The target was subunit beta of the restriction enzyme BgcI from Streptococcus mitis.

Target sequence: MKNRKWKEFRLAELFQVKRGKRLVESSRIAGMRPFITAGFHNSGIASFIANSEQEIFPKNTITIDMFANAFYRNYSYSAEDNILVLINDDISENCKLFITSVFDNANQFSYGKQYRLGNFKRQKIMLPVTNYGTPDWAFMEEYVQIKLNKIKSRLPIDFLDQIK

Starting nanobody (VHH) sequence, numbered sequentially like the target: QVQLAESGGGLVQPGGSLRLSCSASGGVSSLEPMGWYRQAPGKQRELVASIFLKNGGITNYADSVKGRFTISRDNVEKRVYLEMNNLKPEDTAVYYCNAQDMDNQYWGQGTQVTVSS

Structure prediction before any mutation:
Amino acid sequence: MKNRKWKEFRLAELFQVKRGKRLVESSRIAGMRPFITAGFHNSGIASFIANSEQEIFPKNTITIDMFANAFYRNYSYSAEDNILVLINDDISENCKLFITSVFDNANQFSYGKQYRLGNFKRQKIMLPVTNYGTPDWAFMEEYVQIKLNKIKSRLPIDFLDQIK
Amino acid sequence: QVQLAESGGGLVQPGGSLRLSCSASGGVSSLEPMGWYRQAPGKQRELVASIFLKNGGITNYADSVKGRFTISRDNVEKRVYLEMNNLKPEDTAVYYCNAQDMDNQYWGQGTQVTVSS
């Protein structure tokens, strides 16, 4: 469909990775900070907490859970220990949305075969490239922006805050 | 710079209703989430309700207010509301608006709600 060339890139060469910390349900203090656990429901938001001992991860990050569900986070949050947090402040929000959308490990992982740090270190993704073979960040930026503008033209403004 | 202003508190009889409003002003680009805490004399401050508009919108309520209180938000004007119905004497407290921005929390000055005959 596109004329653009694509190449494989290692996720570990694009992002630093951190892990969340274990916080069993009985230790959770009710609050307003999203707490991410494994699973697809509500993009992994299991509850809202106030625990001061939990690390707060910034917005503009990507999480990968033990089932290899990838979610772009445009809000701050804490996460359980089976959540990997991908950090690179030099990659834009739209490019992170692009990367999240091309991340595909569906049906490869389960409770019996979990996505772990070793899987992340070996993880490759296909990205569009410049004529020099580097990731084409400008293309990814524009592609996502065009898709977002199409959605915005069809929906009320206050609803649009919920999907980005 | 961020300022939260509450309104709508007052004296009401048991079974009555009140609507609290909180407006946010100042220079932050995003306040998410927003919500209400309350503190009765001699008690610790407790979360009453919160609203998180990202990810399709998620509301949360303390068990003691479920079914009686409703939180809503006008994200365009950065306002949050708490509709309080079927009020009980145990709902008597100072109600505080709270908003969060990554590492920062912002609090209003509080508005008194008193439920008494």

All structures and changes in binding described here were predicted by computation, and none was measured.

The first step was Asn55Arg, in the binder's CDR2. Due to this swap, the predicted interaction was severely undermined. Asn55 had formed hydrogen bonds with target Ser43 and the backbone of target Asn42, rested against target Ile45, and paired its own backbone with that of target Gln162. With arginine there, the binder could not be placed reliably, so its new contacts were unknown. The longer side chain or its positive charge may have been hard to accommodate.

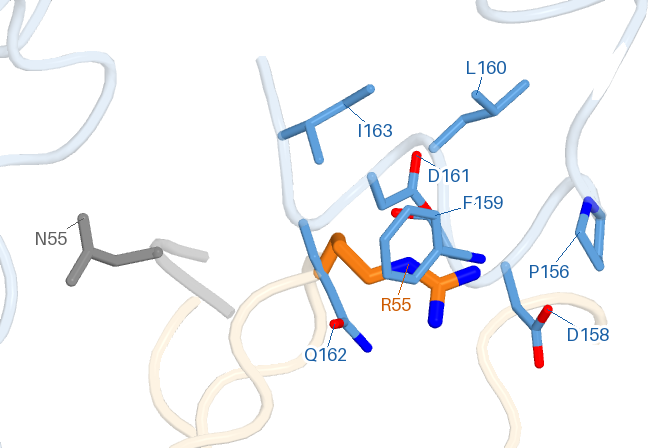
Asn55Arg laid onto the earlier pose near target Asp161, Gln162 and Ile163, with the old side chain gray, the new one orange and target residues blue. Each close-up shows one of several predicted models, with close polar atoms joined by dashes; the description keeps to bonds found in a majority of the models.

The second step was Gly35Asp, in CDR1. This variant, set against the starting design, was predicted to be a much weaker binder. Gly35 had only grazed target Met32, and the variant had no dependable modelled position. Glycine fits where there is no room for a side chain, so aspartate may have crowded the site, besides bringing a charge close to a nonpolar methionine.

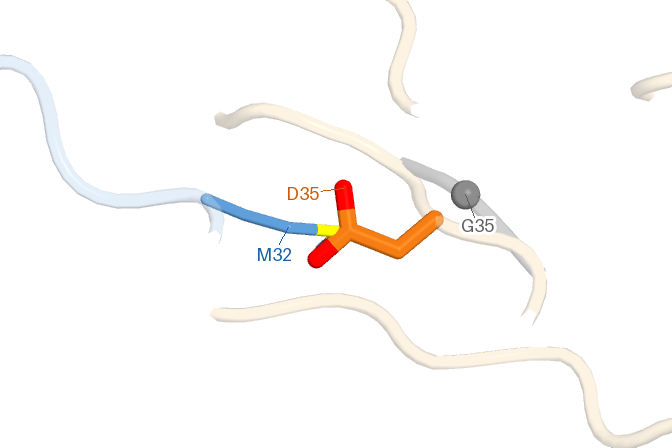
Gly35Asp laid onto the earlier pose, beside target Met32.

Bearing the Asn98Phe swap in CDR3, the binder was expected to hold the target far less strongly. Asn98 had lain against target Met32, as had binder Pro33, Tyr37, Leu47, Ser50 and Gln100. Aromatic rings often pair well with methionine, but this variant yielded no trustworthy complex. The methionine was probably too closely surrounded already to admit a ring.

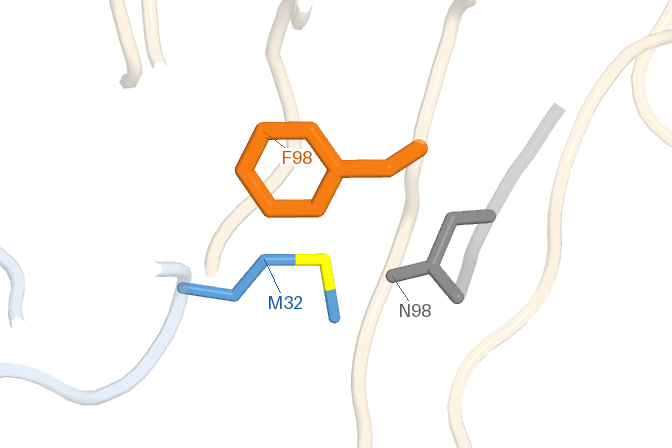
Asn98Phe, shown with target Met32.

For Ser50Thr, in CDR2, the computed verdict was worse binding. Ser50 belonged to the same group around target Met32, and the contacts of its replacement could not be established. Threonine keeps the hydroxyl of serine and adds a methyl group next to the backbone, so the loss suggested that even a small branch was unwelcome here.

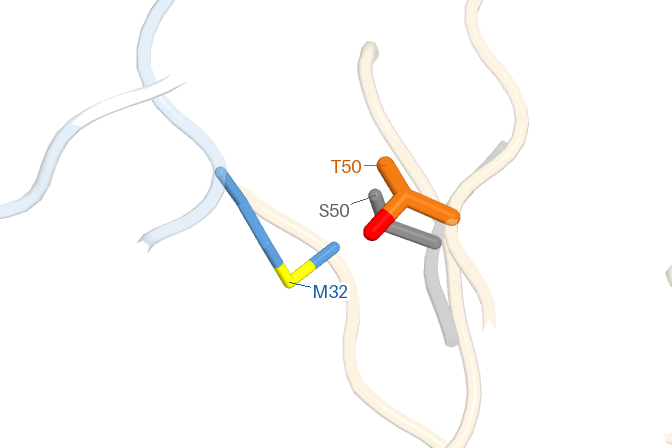
Ser50Thr, shown with target Met32.

After Ile58Phe, also in CDR2, the predicted affinity for the target was much lower. Ile58 had nestled against target Asn42, Ile45 and Phe48, a largely hydrophobic patch, whereas the variant's placement was uncertain. Both side chains are nonpolar, which pointed to size or shape as the difficulty: a broad, rigid ring need not fit where a branched aliphatic group does.

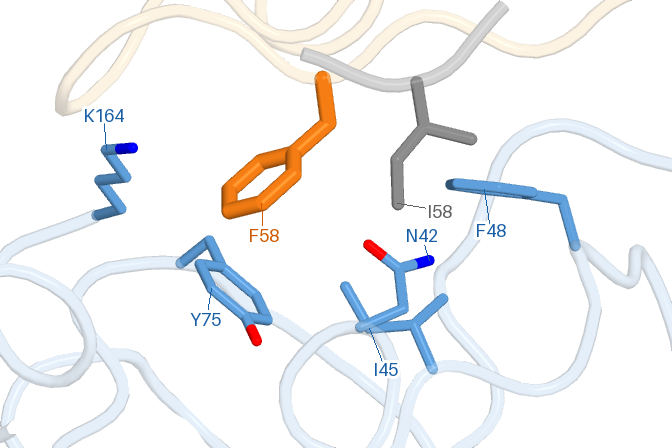
Ile58Phe among target residues including Asn42, Ile45, Phe48 and Tyr75.

Applied to the best design so far, which was still the starting sequence, Gly56Phe disfavored binding in the prediction. Gly56, in CDR2, had made only glancing contact with target Gln162. A large side chain might in principle have extended that contact, but no credible arrangement of the complex emerged. The loop may have needed the backbone freedom of glycine, or lacked space for the ring.

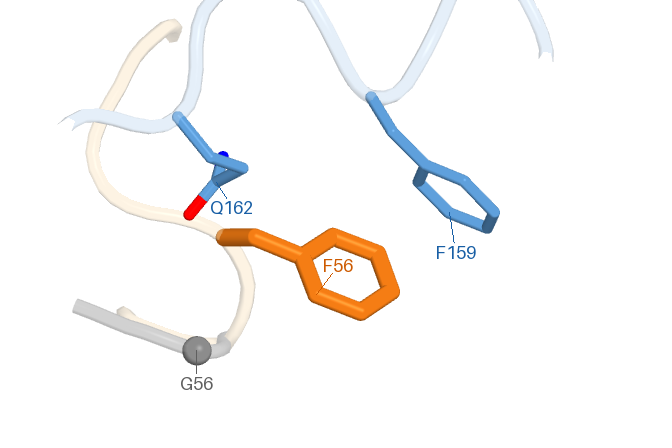
Gly56Phe, shown with target Phe159 and Gln162.

The seventh step was Lys54Asp, a charge reversal in CDR2. Due to this swap, the modelled interaction was reinforced. Lys54 had leaned on target Asn74 and Tyr75, whereas Asp54 formed a salt bridge with target Lys59. Replacing a positive charge with a negative one within reach of a target lysine was a plausible source of the gain.

The binder also shifted on the target. Its Ile58 reached target Tyr75 and its Met102 reached target Ile56, while its Phe52 left target Phe48 and its Asn55 gave up the hydrogen bonds to target Asn42 and Ser43. The benefit could therefore have come from the rearrangement as well as the salt bridge. Lys54Asp was carried forward.

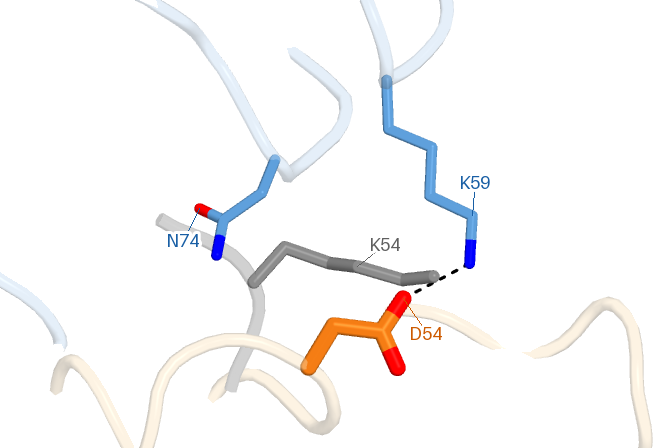
Lys54Asp with target Lys59 and Asn74, the old binder laid onto the new pose.

The Met102Arg variant, compared with the best design so far, was a far weaker binder in the prediction. Met102, in CDR3, had rested on target Ile56 and Pro58, nonpolar residues that suit a flexible, uncharged side chain. The arginine variant could not be positioned with any certainty. Arginine is also long and flexible, but its charged tip is costly to remove from water, and this patch probably offered little in return.

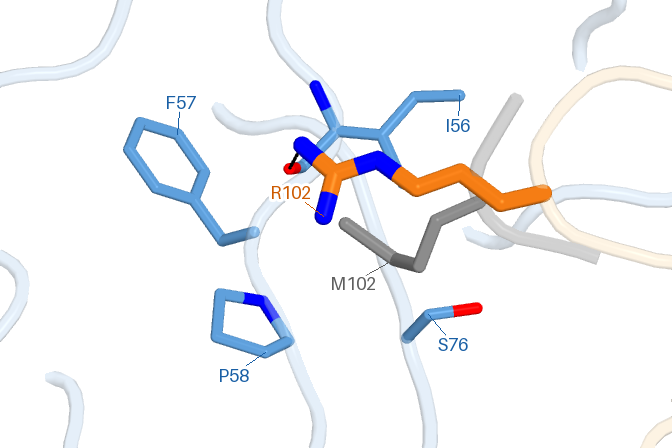
Met102Arg, shown with target Ile56, Phe57, Pro58 and Ser76.

Carrying Ile58Asp, the binder was predicted to bind much less strongly. In the shifted pose, its Ile58 had lain against the rings of target Phe48 and Tyr75; for aspartate, no reliable contacts could be assigned. A short, charged side chain would cover those rings poorly. Together with the phenylalanine result, this implied that binder position 58 needed both nonpolar character and modest size.

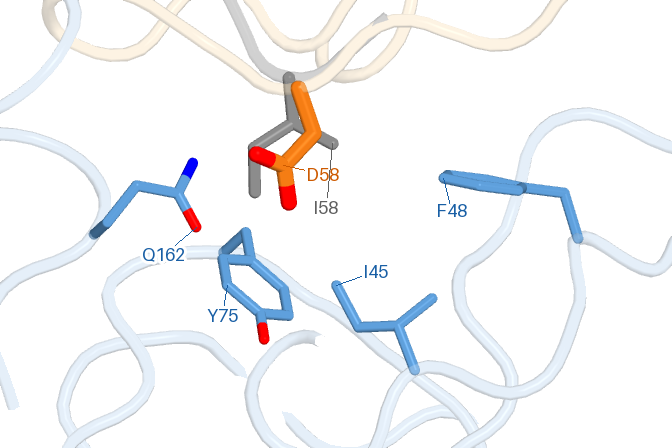
Ile58Asp laid onto the earlier pose, with target Ile45, Phe48, Tyr75 and Gln162.

The tenth step repeated Asn98Phe, now in the design containing Asp54, and the computed verdict was again far worse binding. Binder Asn98 had stayed against target Met32 through the shift, and phenylalanine once more left the complex unresolved. A swap can behave differently once a binder has moved, so the same result in both backgrounds strengthened the inference that space here was limited.

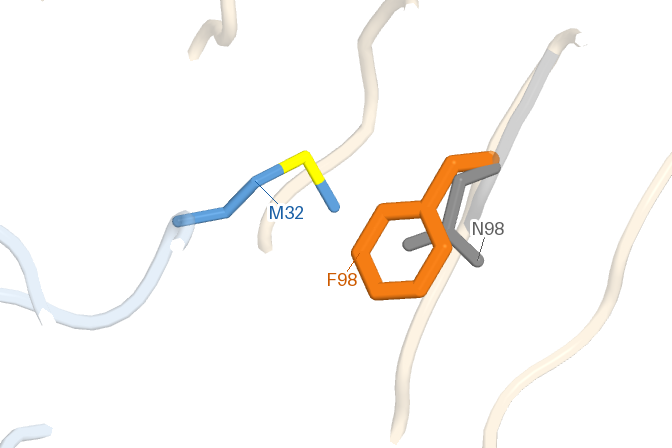
Asn98Phe laid onto the earlier pose, beside target Met32.

After Ser50Ile, the expected affinity was far lower. Binder Ser50 had also remained in contact with target Met32, and the variant settled into no convincing pose. Isoleucine branches at the same carbon as threonine, but is larger and has no hydroxyl. Although the two swaps were made in different backgrounds, the heavier penalty for the bulkier residue was consistent with crowding around the methionine.

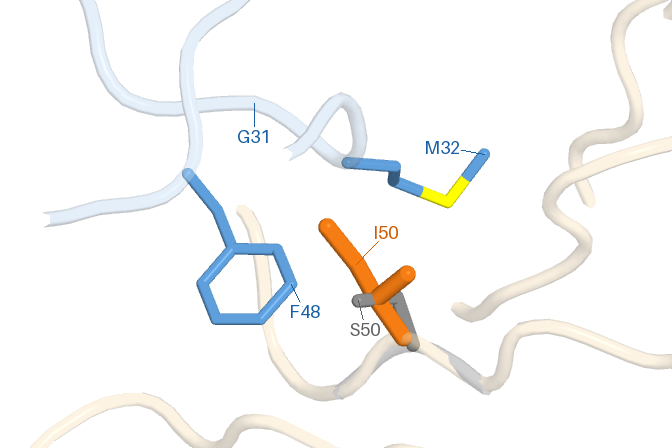
Ser50Ile laid onto the earlier pose, with target Gly31, Met32 and Phe48.

Applied to the best design so far, Phe52Leu strongly favored predicted binding. Phe52, in CDR2, had sat against target Pro34 and Tyr75. Leucine kept the same partners, and nearby binder Asn55 gained a contact with target Tyr75. So modest a change in contacts did not by itself explain so large a gain. Possibly the smaller, more adaptable leucine let the loop settle more comfortably while still covering the hydrophobic surface. Phe52Leu was retained alongside Lys54Asp.

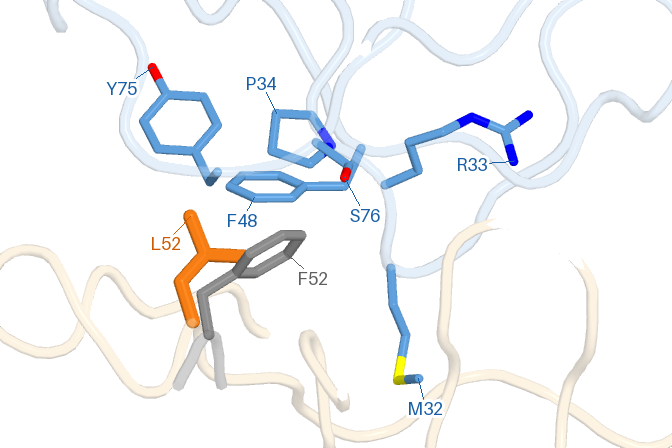
Phe52Leu among target residues including Met32, Pro34, Phe48 and Tyr75.

The next step was Gly35Leu, in CDR1. Owing to this swap, the modelled interaction was greatly weakened. Gly35 had been at the fringe of target Met32, but the variant adopted a different pose, in which Leu35 merely brushed target Ile29 and Ala50. A charged and a nonpolar replacement had now both fared badly, which suggested that the trouble lay in adding bulk at this position, whatever its chemistry.

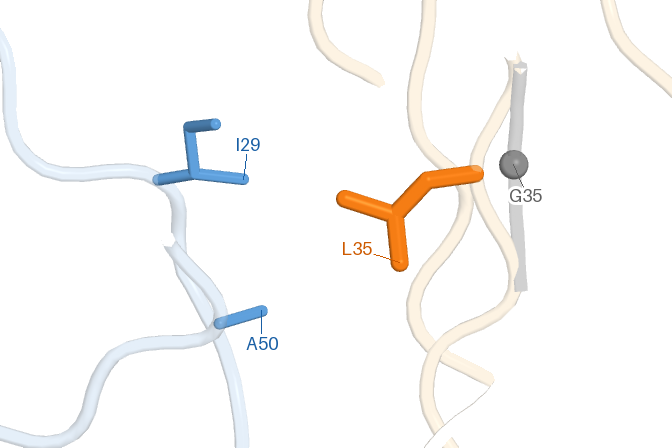
Gly35Leu with target Ile29 and Ala50, the old binder laid onto the new pose.

The Pro33Ala+Asn55Pro variant, set against the best design so far, was predicted to be a stronger binder. In CDR1, Ala33 touched target Met32 as the proline had. In CDR2, Asn55 had by then been hydrogen-bonded to the backbone of target Asn74 and in contact with target Asn74 and Tyr75, whereas Pro55 only skimmed Asn74. Elsewhere, binder Glu32 gained a hydrogen bond to target Ser76, binder Leu52 reached target Phe48, and binder Asp54 came to rest on target Asn74.

Proline restricts the backbone, so removing it from one loop and adding it to another may have helped the neighboring residues into position. Neither swap was tried alone, and the credit could not be divided between them. Both were carried forward.

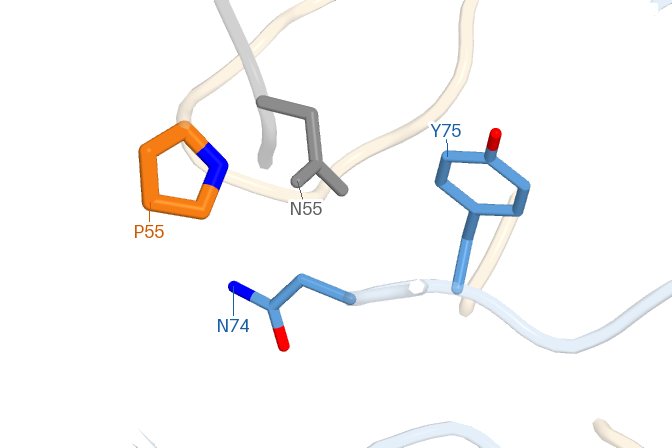
Asn55Pro, shown with target Asn74 and Tyr75.

Bearing Ile58Val, the binder was predicted to bind with about the same strength. Ile58 had been touching target Phe48, and valine, shorter by a carbon, touched both target Ile45 and Phe48. Binder Glu32 gained contacts with target Tyr75 and Ser76, and binder Asn60 formed a hydrogen bond to the backbone of target Gly31, while binder Ala33 parted from target Met32. These changes apparently balanced out, in keeping with a site suited to compact aliphatic residues. The swap was not retained.

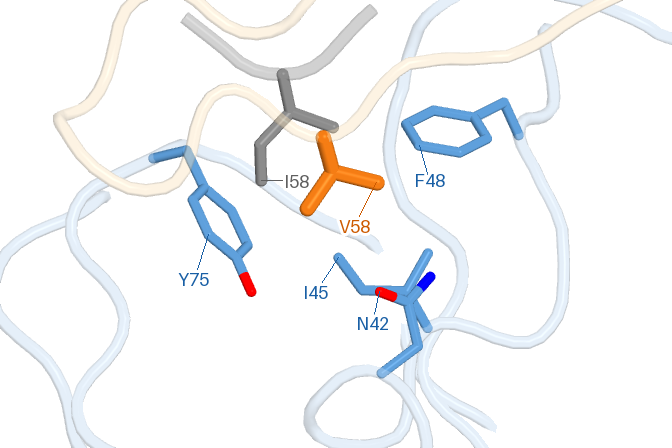
Ile58Val, shown with target Asn42, Ile45, Phe48 and Tyr75.

The best design overall was Pro33Ala+Phe52Leu+Lys54Asp+Asn55Pro. It was predicted to bind far better than the starting nanobody, and its interface was modelled with confidence.

Final sequence: QVQLAESGGGLVQPGGSLRLSCSASGGVSSLEAMGWYRQAPGKQRELVASILLDPGGITNYADSVKGRFTISRDNVEKRVYLEMNNLKPEDTAVYYCNAQDMDNQYWGQGTQVTVSS

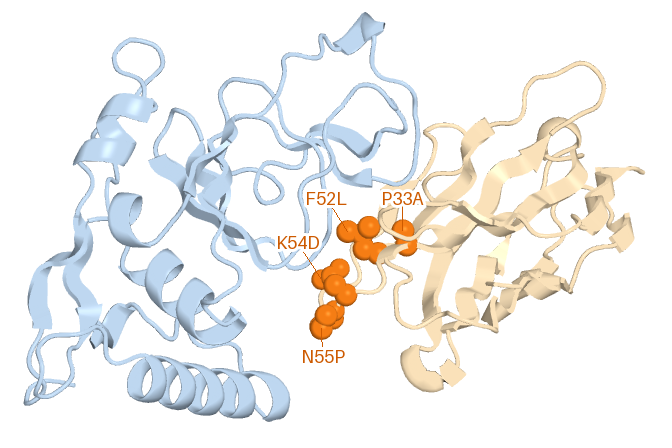
The whole final complex, with the target pale blue, the binder pale orange and the side chains that differ from the start as orange spheres.

Against this target, the predictions favored a binder that enclosed target Met32 without crowding it. Binder Ala33, Ser50, Asn98 and Gln100 did this together with the framework residues Tyr37 and Leu47. Small residues were preferred in and beside this group: glycine over aspartate or leucine at position 35, serine over threonine or isoleucine at 50, and asparagine over phenylalanine at 98.

On the neighboring hydrophobic surface, the predictions favored nonpolar side chains of moderate size. Binder Leu52 covered target Pro34, Phe48 and Tyr75, isoleucine or valine at binder position 58 met target Phe48, and binder Met102 lay on target Ile56 and Pro58. Phenylalanine at 52 or 58, aspartate at 58 and arginine at 102 were all disfavored.

At the tip of CDR2, the predictions preferred aspartate to lysine at position 54, although in the final model it rested on target Asn74 and Tyr75 without the earlier salt bridge. They favored Pro55 in combination with Ala33, a pairing accompanied by a hydrogen bond from binder Glu32 to target Ser76, and they argued against the bulky replacements tried in this turn, arginine at 55 and phenylalanine at 56.